The target was a Smr/MutS family protein from the Terrabacteria group.

Target sequence: MKKMHEDIFIKNYPTLDLHGYDRDTASLIVNEFISDNHKLQNHNLVIIHGIGSGIVRKAVYETLLANELVLEYKLHNYNLGMTIVKIK

Starting nanobody, numbered sequentially along the chain: EVQLLESGGGEVQPGGSLRLSCAASGFLETYSISSWYRQAPGKQREWVSTIALNIRPTYAESVKGRFTISRDNAKNTLYLQMSSLRAEDTAVYYCAKRVVDDDDGEWVILRKYWGQGTLVTVKP

Modelled complex:
């Protein structure tokens, strides 16, 4: 419950929409998105990966695990097609 | 508790080879990123190589073509095969693992663990 109080600010987080990308392209774009926002000191991000078969979502999570700028992430409680990411 | 133990260091002549090992315990490593780092005397720790979940490994430019990272998932062991060793490769080598640590079931928290290091000395 206390982690959900930040949901009111999600509308203002930088958002990356990955609809229509394959897994390899999604990984590259996610890393670029994180790098760019790290430089801009934006620490809370949203990645829209969709629900579908879960292939893009899995690629996103593998990318987040590999990116040392990523501190934590969470599937959105109500929109299962999006993930909230906290970075350095 | 995750514990990492490096081994395989020692003295070697220039041009020689060594294989380092890093045994991990404490968790089943379903989702982890494994890396080697090194620290020469008086210098900052520098990244050497990274491997993840059977994905193509990456290397620092200074070691490309000479070092090979691999892992044995059944033994939960990370390796670094070093060849064509040079004096500038002399350092304490550390393994590091970045693992999922889920404190409350909602957020996936990523934590990094370090071993104690193993010394590699390349003779002049």
């Amino acid at each position: 419950m206390k982690k959900m109080h930040e949901d009111i600010f999600i509308k203002n987080y930088p958002t990356l929409d990955l609809h229509g990308y394959d897994r390899d392209t999604a990984s590259l774009i996610v890393n670029e998105f994180i790098s760019d926002n790290h430089k801009l000191q934006n620490h809370n991000l949203v990645i829209i990966h969709g629900i579908g078969s879960g292939i893009v979502r899995k690629a996103v999570y593998e990318t987040l695990l590999a990116n040392e700028l990523v501190l934590e992430y969470k599937l959105h409680n109500y929109n299962l097609g999006m993930t909230i990411v906290k970075i350095k | 508790e995750v514990q990492l133990l490096e081994s395989g260091g020692g003295e070697v002549q220039p041009g020689g080879s060594l294989r380092l090992s890093c045994a991990a315990s404490g968790f089943l490593e379903t989702y982890s990123i494994s890396s080697w780092y090194r620290q020469a005397p008086g210098k900052q720790r520098e990244w050497v190589s990274t491997i993840a979940l059977n994905i193509r490994p990456t290397y620092a430019e200074s070691v490309k073509g000479r070092f090979t990272i691999s892992r044995d998932n059944a033994k939960n062991t990370l390796y670094l095969q070093m060849s064509s060793l040079r004096a500038e490769d002399t350092a304490v080598y550390y393994c590091a693992k970045r693992v999922v640590d889920d404190d409350d079931g909602e957020w996936v928290i990523l934590r990094k663990y370090w071993g104690q290091g193993t010394l590699v000395t390349v003779k002049p």

All structures and outcomes described here were predicted by computation at the binding interface, and none was measured.

## Mutant 1: S32A/E106L

The S32A/E106L mutant was predicted to bind less strongly than the starting design, which remained the template (the best design so far). The mutations removed a hydroxyl from CDR1 and replaced an acid in CDR3 with a hydrophobic side chain. Neither nanobody could be placed reliably on the target, so contacts offered no explanation.

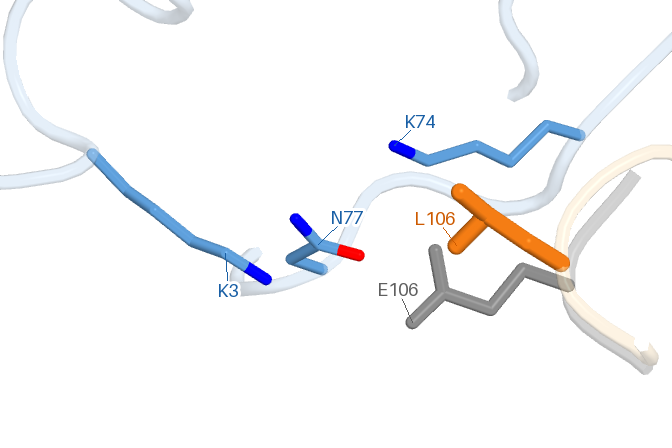
E106L with target K3, K74 and N77, showing the old side chain in gray, the new one in orange and target residues in blue. Only one of the repeated predictions is pictured each time, with dashes for its possible hydrogen bonds; only those that persist from model to model count as bonds in the text.

## Mutant 2: D104S/W107R

The affinity of D104S/W107R was estimated to be lower than that of the template. CDR3 became more positive and lost a large aromatic ring, but its position on the target stayed uncertain, and the pair was discarded.

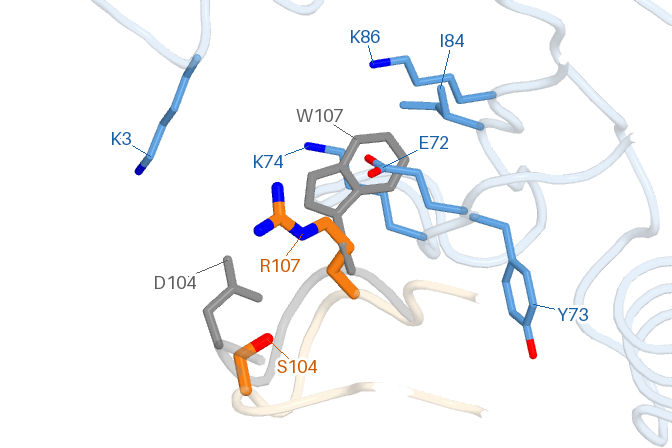
D104S/W107R with target E72, Y73, K74, I84 and K86.

## Mutant 3: Y31G/E106K

Modelling suggested that Y31G/E106K hindered recognition of the target. Stripping a ring from CDR1 and reversing a charge in CDR3 produced no dependable binding mode, and neither mutation was kept.

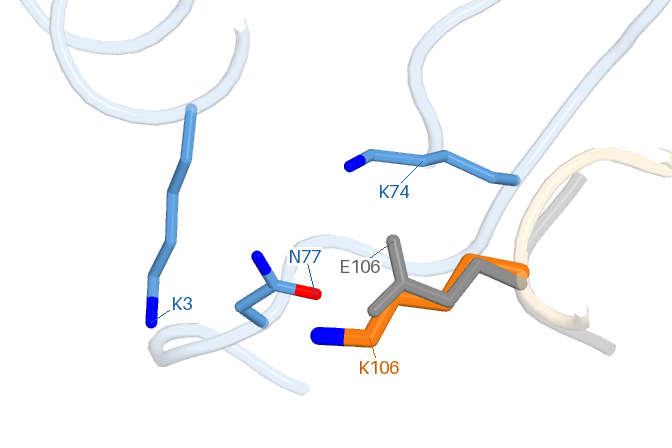
E106K with target K3, K74 and N77.

## Mutant 4: R98N/W107Y

With R98N/W107Y, binding was expected to be poorer, and the template was retained. CDR3 gave up a positive charge and exchanged tryptophan for a smaller aromatic residue. The complex was too uncertain to trace the decline to either mutation.

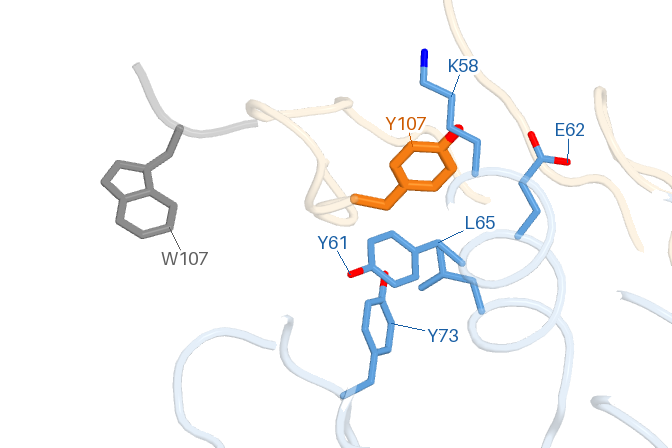
W107Y with target Y61, E62, L65 and Y73, the old binder superimposed on the new pose.

## Mutant 5: E106D/W107A

When binding was computed for E106D/W107A, it was weaker than the template's, and the mutant was set aside. These neighbouring CDR3 side chains both shrank, the first keeping its charge and the second losing its rings. No trustworthy contacts were available for comparison.

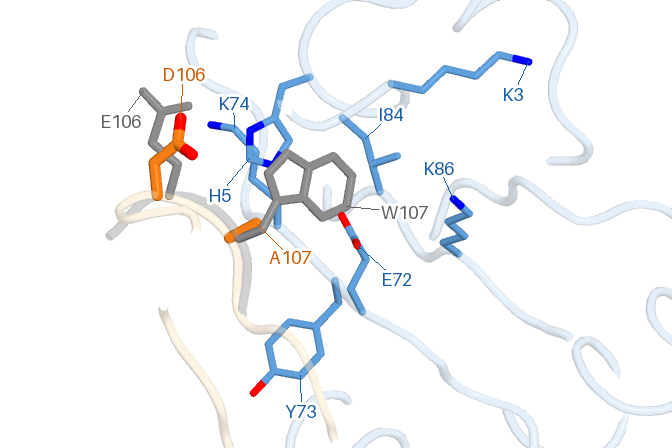
E106D/W107A with target E72, Y73, K74, I84 and K86.

## Mutant 6: S32P/L110N

The estimated affinity of S32P/L110N fell below that of the template. Proline restricted the CDR1 backbone and asparagine made a hydrophobic CDR3 position polar, but the interface remained unresolved. Both mutations were dropped.

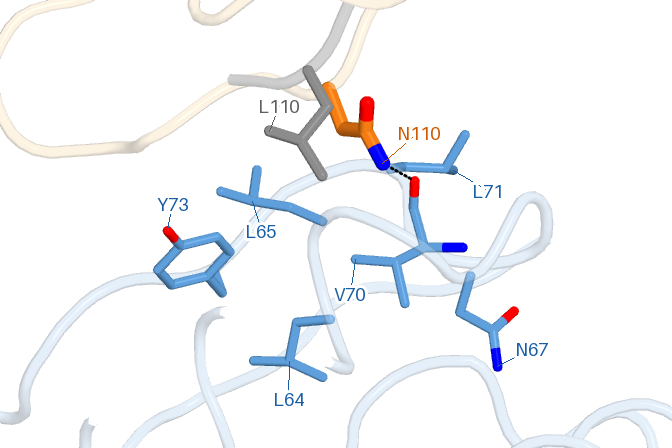
L110N with target L64, L65, V70, L71 and Y73.

## Mutant 7: R98S/W107E

The model indicated that R98S/W107E impaired recognition, so the template stood. Both mutations made CDR3 less bulky and more negative. Without a credible placement of the nanobody, the cause of the decline stayed open.

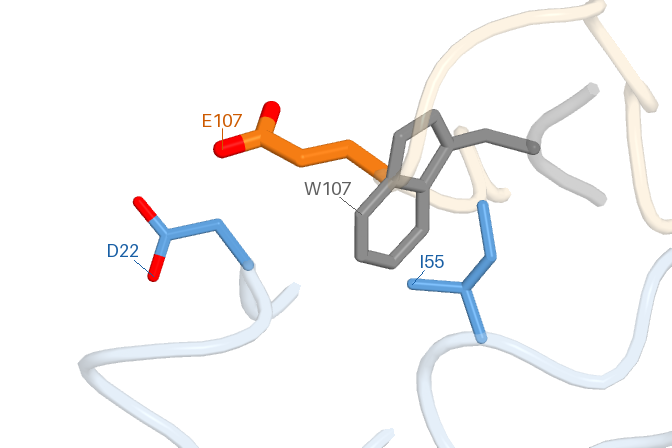
W107E with target D22 and I55, the old binder superimposed on the new pose.

## Mutant 8: Y31I/V108P

Introducing Y31I/V108P was predicted to worsen binding, and the pair was not retained. An aliphatic side chain replaced a ring in CDR1, while proline removed a backbone hydrogen-bond donor from CDR3. Contacts were unreliable both before and after.

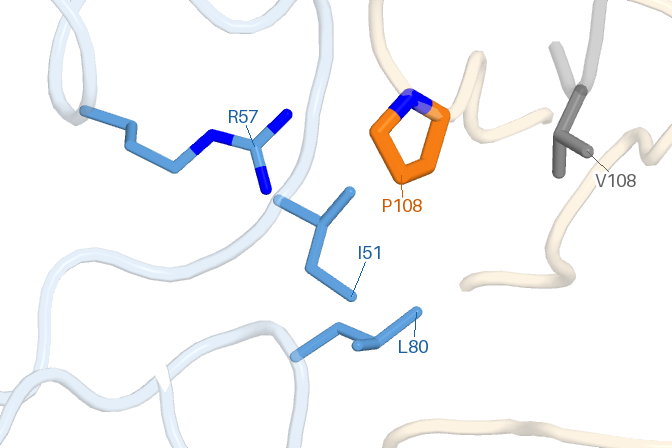
V108P with target I51, R57 and L80, the old binder superimposed on the new pose.

## Mutant 9: V100P/I109R

The V100P/I109R mutant was predicted to bind more strongly and became the template. The nanobody now adopted a well-defined position, with P100 of CDR3 resting against L65 on a target helix. R109, in the same loop, only grazed L71 and E72 on a target strand.

Proline may have steadied the loop while offering a nonpolar ring to the leucine, and arginine may have suited the acidic surroundings better than isoleucine. Their contributions could not be separated.

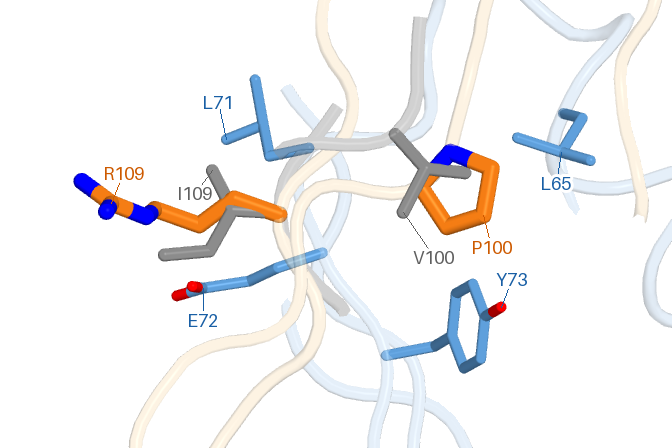
V100P/I109R with target L65, L71, E72 and Y73.

## Mutant 10: N54S/L110P

The affinity of N54S/L110P was estimated to be far higher than the template's, and both mutations were carried forward. In CDR2, S54 preserved the side-chain and backbone hydrogen bonds that N54 had made to target E62. Its packing moved from E62 to target K58, and a backbone bond to target R23 was lost. Nearby, binder L53 and I55 gained contact with target K58 and S27, respectively.

In CDR3, P110 still lay against target L65 and Y73 but no longer reached V70, whose backbone also lost a hydrogen bond from binder R98. The smaller serine may have let CDR2 settle closer, and proline may have stiffened CDR3, although neither was tested alone.

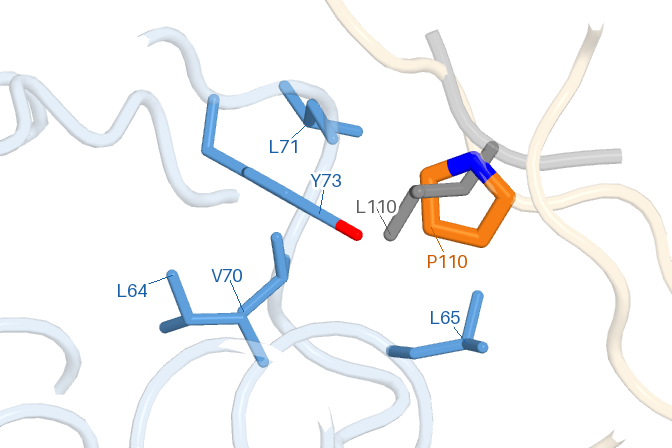
L110P with target L64, L65, V70, L71 and Y73.

## Mutant 11: T58H/V108L

Modelling suggested that T58H/V108L hindered recognition, and the template was kept. Binder position 58, in CDR2, made no lasting target contact as either residue. In CDR3, L108 retained valine's packing and backbone pairing with target Y73 and also reached target Y61.

Binder R98 gained a salt bridge to target E68, and binder E106 leaned on target K74. However, the contacts of binder L53 and I55 with target K58 and S27 disappeared, so a loosening of CDR2 may have outweighed these gains.

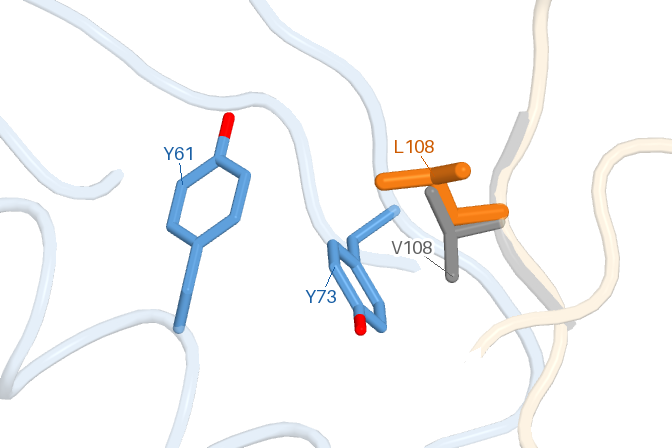
V108L with target Y61 and Y73.

## Mutant 12: L53N/I55Q

With L53N/I55Q, binding was expected to be poorer, and the mutant was discarded. In the template's CDR2, L53 had lain against target K58, and I55 against target S27, A59 and E62, both with backbone hydrogen bonds to E62. N53 merely brushed E62, and Q55 found no stable partner.

Losses spread to binder Y37, R56 and R98, which gave up a hydrogen bond to target E68 and packing against target D24 and L65, respectively. The polar amides were probably poor substitutes for the nonpolar surface that seated this loop.

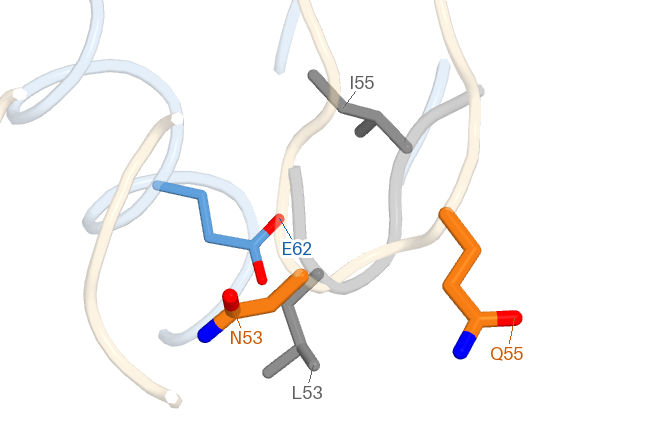
L53N/I55Q with target E62, the old binder superimposed on the new pose.

## Mutant 13: E106Y/W107D

Computed binding for E106Y/W107D was far weaker than for the template, which was retained. W107 of CDR3 had covered a broad patch of the target's strands, formed by E72, Y73, K74, I84 and K86. Aspartate abandoned that packing and brought a negative charge close to E72. Y106, meanwhile, only skimmed target K74, with which E106 had formed a salt bridge.

A new contact between binder Y31 and target K58 did not compensate. The lost aromatic surface and poorer charge matching plausibly explained the decline, though their shares were unknown.

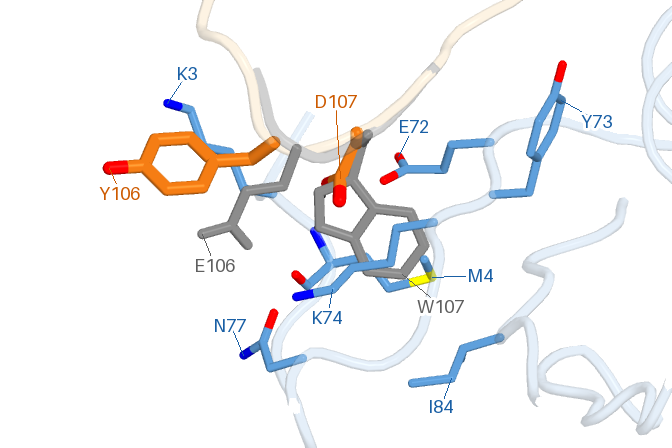
E106Y/W107D with target E72, Y73, K74, N77 and I84.

## Mutant 14: L53P/E106G

The estimated affinity of L53P/E106G exceeded that of the template, which it replaced. In CDR2, P53 sat against target E62, giving up leucine's contact with target K58 and its backbone bond to E62. In CDR3, G106 lost the salt bridge to target K74 and made only glancing contact with it and Y73.

The backbone of binder G105 now hydrogen-bonded to K74, however, and binder R98 formed a salt bridge with target E68. Proline may have fixed a useful CDR2 shape while glycine let CDR3 adjust. The gain came even though binder D103 approached the similarly charged target E72.

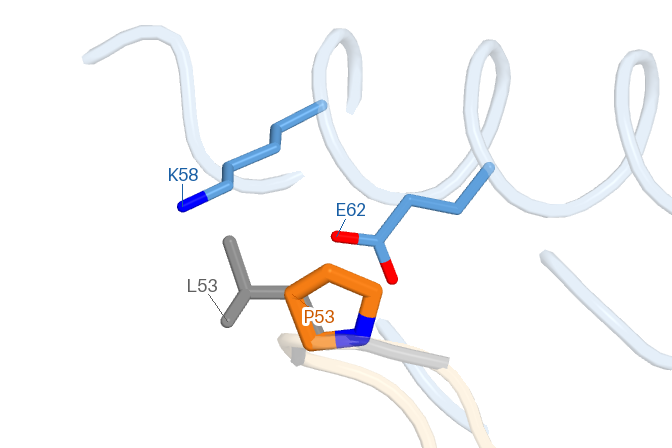
L53P with target K58 and E62.

## Mutant 15: A52L/V108L

The model indicated that A52L/V108L impaired recognition, and neither mutation was adopted. L52 in CDR2 touched target E62, as alanine had. L108 again added target Y61 to its interactions with Y73, and binder R109 gained packing against target E72. Binder S54, however, parted from target K58. Extra bulk at position 52 may have disturbed CDR2, but the contacts gave no firm explanation.

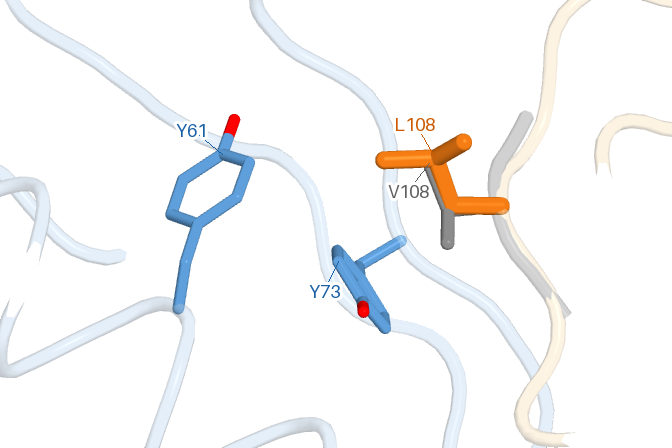
V108L with target Y61 and Y73.

## Mutant 16: I55Y/R109N

Introducing I55Y/R109N was predicted to make binding much poorer, so the template stood. I55 of CDR2 had bridged S27 and A59 on separate target helices, whereas tyrosine lay against target E62 instead. Binder A52 and S54 lost their packing against target E62 and K58, and binder R56 its backbone bond to target D24, suggesting that the ring fitted poorly.

In CDR3, neutral N109 only grazed target L71 and E72, forfeiting arginine's salt bridge to the latter. Either mutation could have driven the decline, which added contact between binder P110 and target Y73 did not offset.

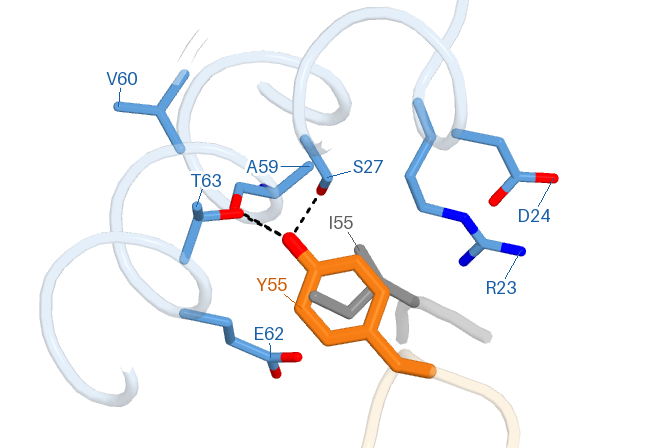
I55Y with target R23, D24, S27, A59 and E62.

## Mutant 17: I33V/V108L

The I33V/V108L mutant was predicted to bind about as strongly as the template and did not replace it. In CDR1, V33 met the same target residues as isoleucine, E62, L65 and A66, suggesting that a smaller branched side chain could serve. L108 again reached target Y61, and binder P110 gained contact with target Y73. These additions may have been balanced by binder I55 leaving target S27 and binder R56 losing its backbone bond to target D24.

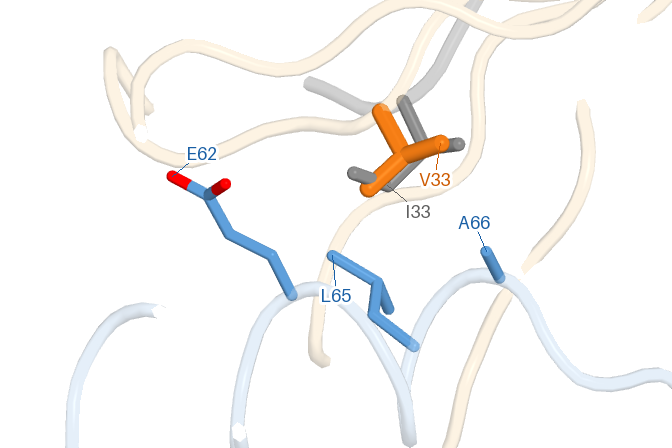
I33V with target E62, L65 and A66.

## Mutant 18: I33E/R98N

The affinity of I33E/R98N was estimated to be far lower than the template's, and the pair was rejected. E33 in CDR1 kept contact with target L65 and A66 but lost E62, placing an acid against nonpolar residues on a helix that already carried a glutamate.

R98 of CDR3 had hydrogen-bonded to the target backbone at L65 and N67, lain along L65, A66 and E68, and formed a salt bridge with E68. The short, neutral asparagine retained only packing against L65. Both mutations plausibly contributed.

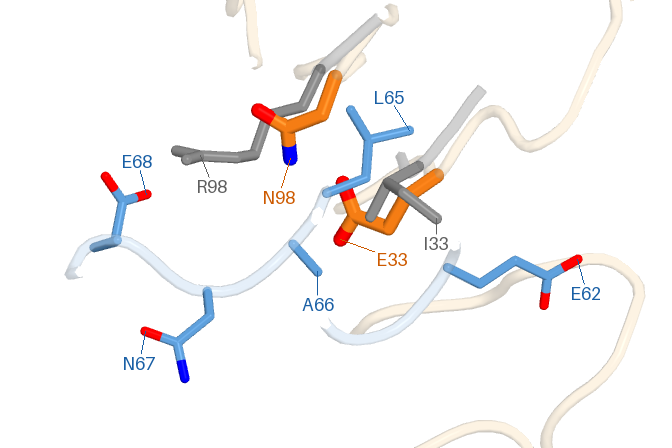
I33E/R98N with target E62, L65, A66, N67 and E68.

## Mutant 19: Y31I/V108L

Modelling suggested that Y31I/V108L left recognition essentially unchanged, and the template was kept. Y31 of CDR1 had lacked a steady partner, whereas I31 nestled against target E62 and L65. L108 added target Y61 while preserving its backbone pairing with target Y73, which binder P110 also contacted. The contacts did not explain why this extra packing brought no benefit.

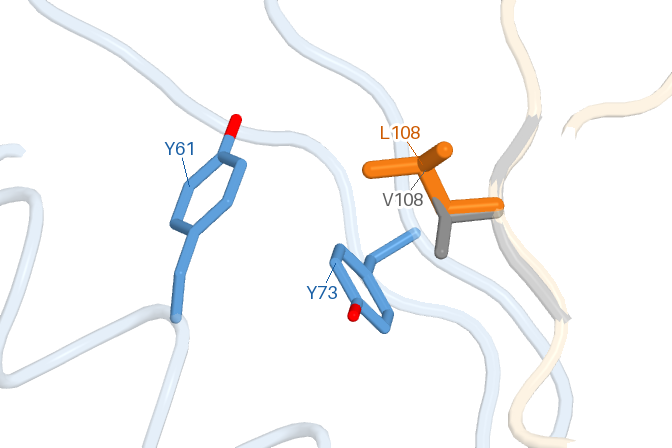
V108L with target Y61 and Y73.

## The resulting design and the target's preferences

The best design was mutant 14, which carried L53P/N54S/V100P/E106G/I109R/L110P relative to the start. It was predicted to bind far better than the starting nanobody, through a confidently modelled interface.

Final sequence: EVQLLESGGGEVQPGGSLRLSCAASGFLETYSISSWYRQAPGKQREWVSTIAPSIRPTYAESVKGRFTISRDNAKNTLYLQMSSLRAEDTAVYYCAKRVPDDDDGGWVRPRKYWGQGTLVTVKP

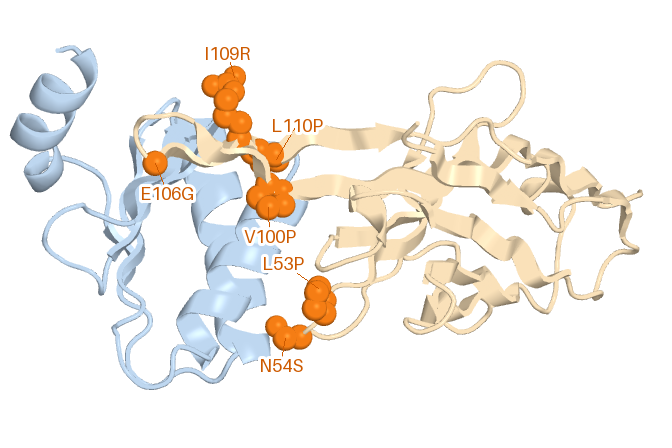
The whole final complex, with the target in pale blue, the binder in pale orange and side chains that differ from the start as orange spheres.

The predictions favored a binder that engaged the target's helices and strands together. On the helices, they favored a branched nonpolar residue at binder position 33, with P100 and P110 against target L65. In CDR2, compact A52, P53 and S54 gathered around target E62, the serine supplying hydrogen bonds, while aliphatic I55 spanned target S27 and A59. On the strands, the preferred design had a large aromatic residue at binder position 107, glycine beside it, and a backbone at 108 able to pair with target Y73. Long, basic side chains matched the target's acids, with binder R98 and K112 meeting E68 and R109 meeting E72, and framework Y37 added a hydrogen bond to E68.

Because mutations came in pairs, these preferences remained inferences. Within that limit, the predictions favored avoiding acids at binder positions 33 and 107, polar amides at 53 and 55, added bulk at 52 and 55, and loss of arginine at 98 or 109. No mutant carrying V108L improved predicted binding despite its added contact, which favored preserving the fit of CDR2 over simply enlarging the interface.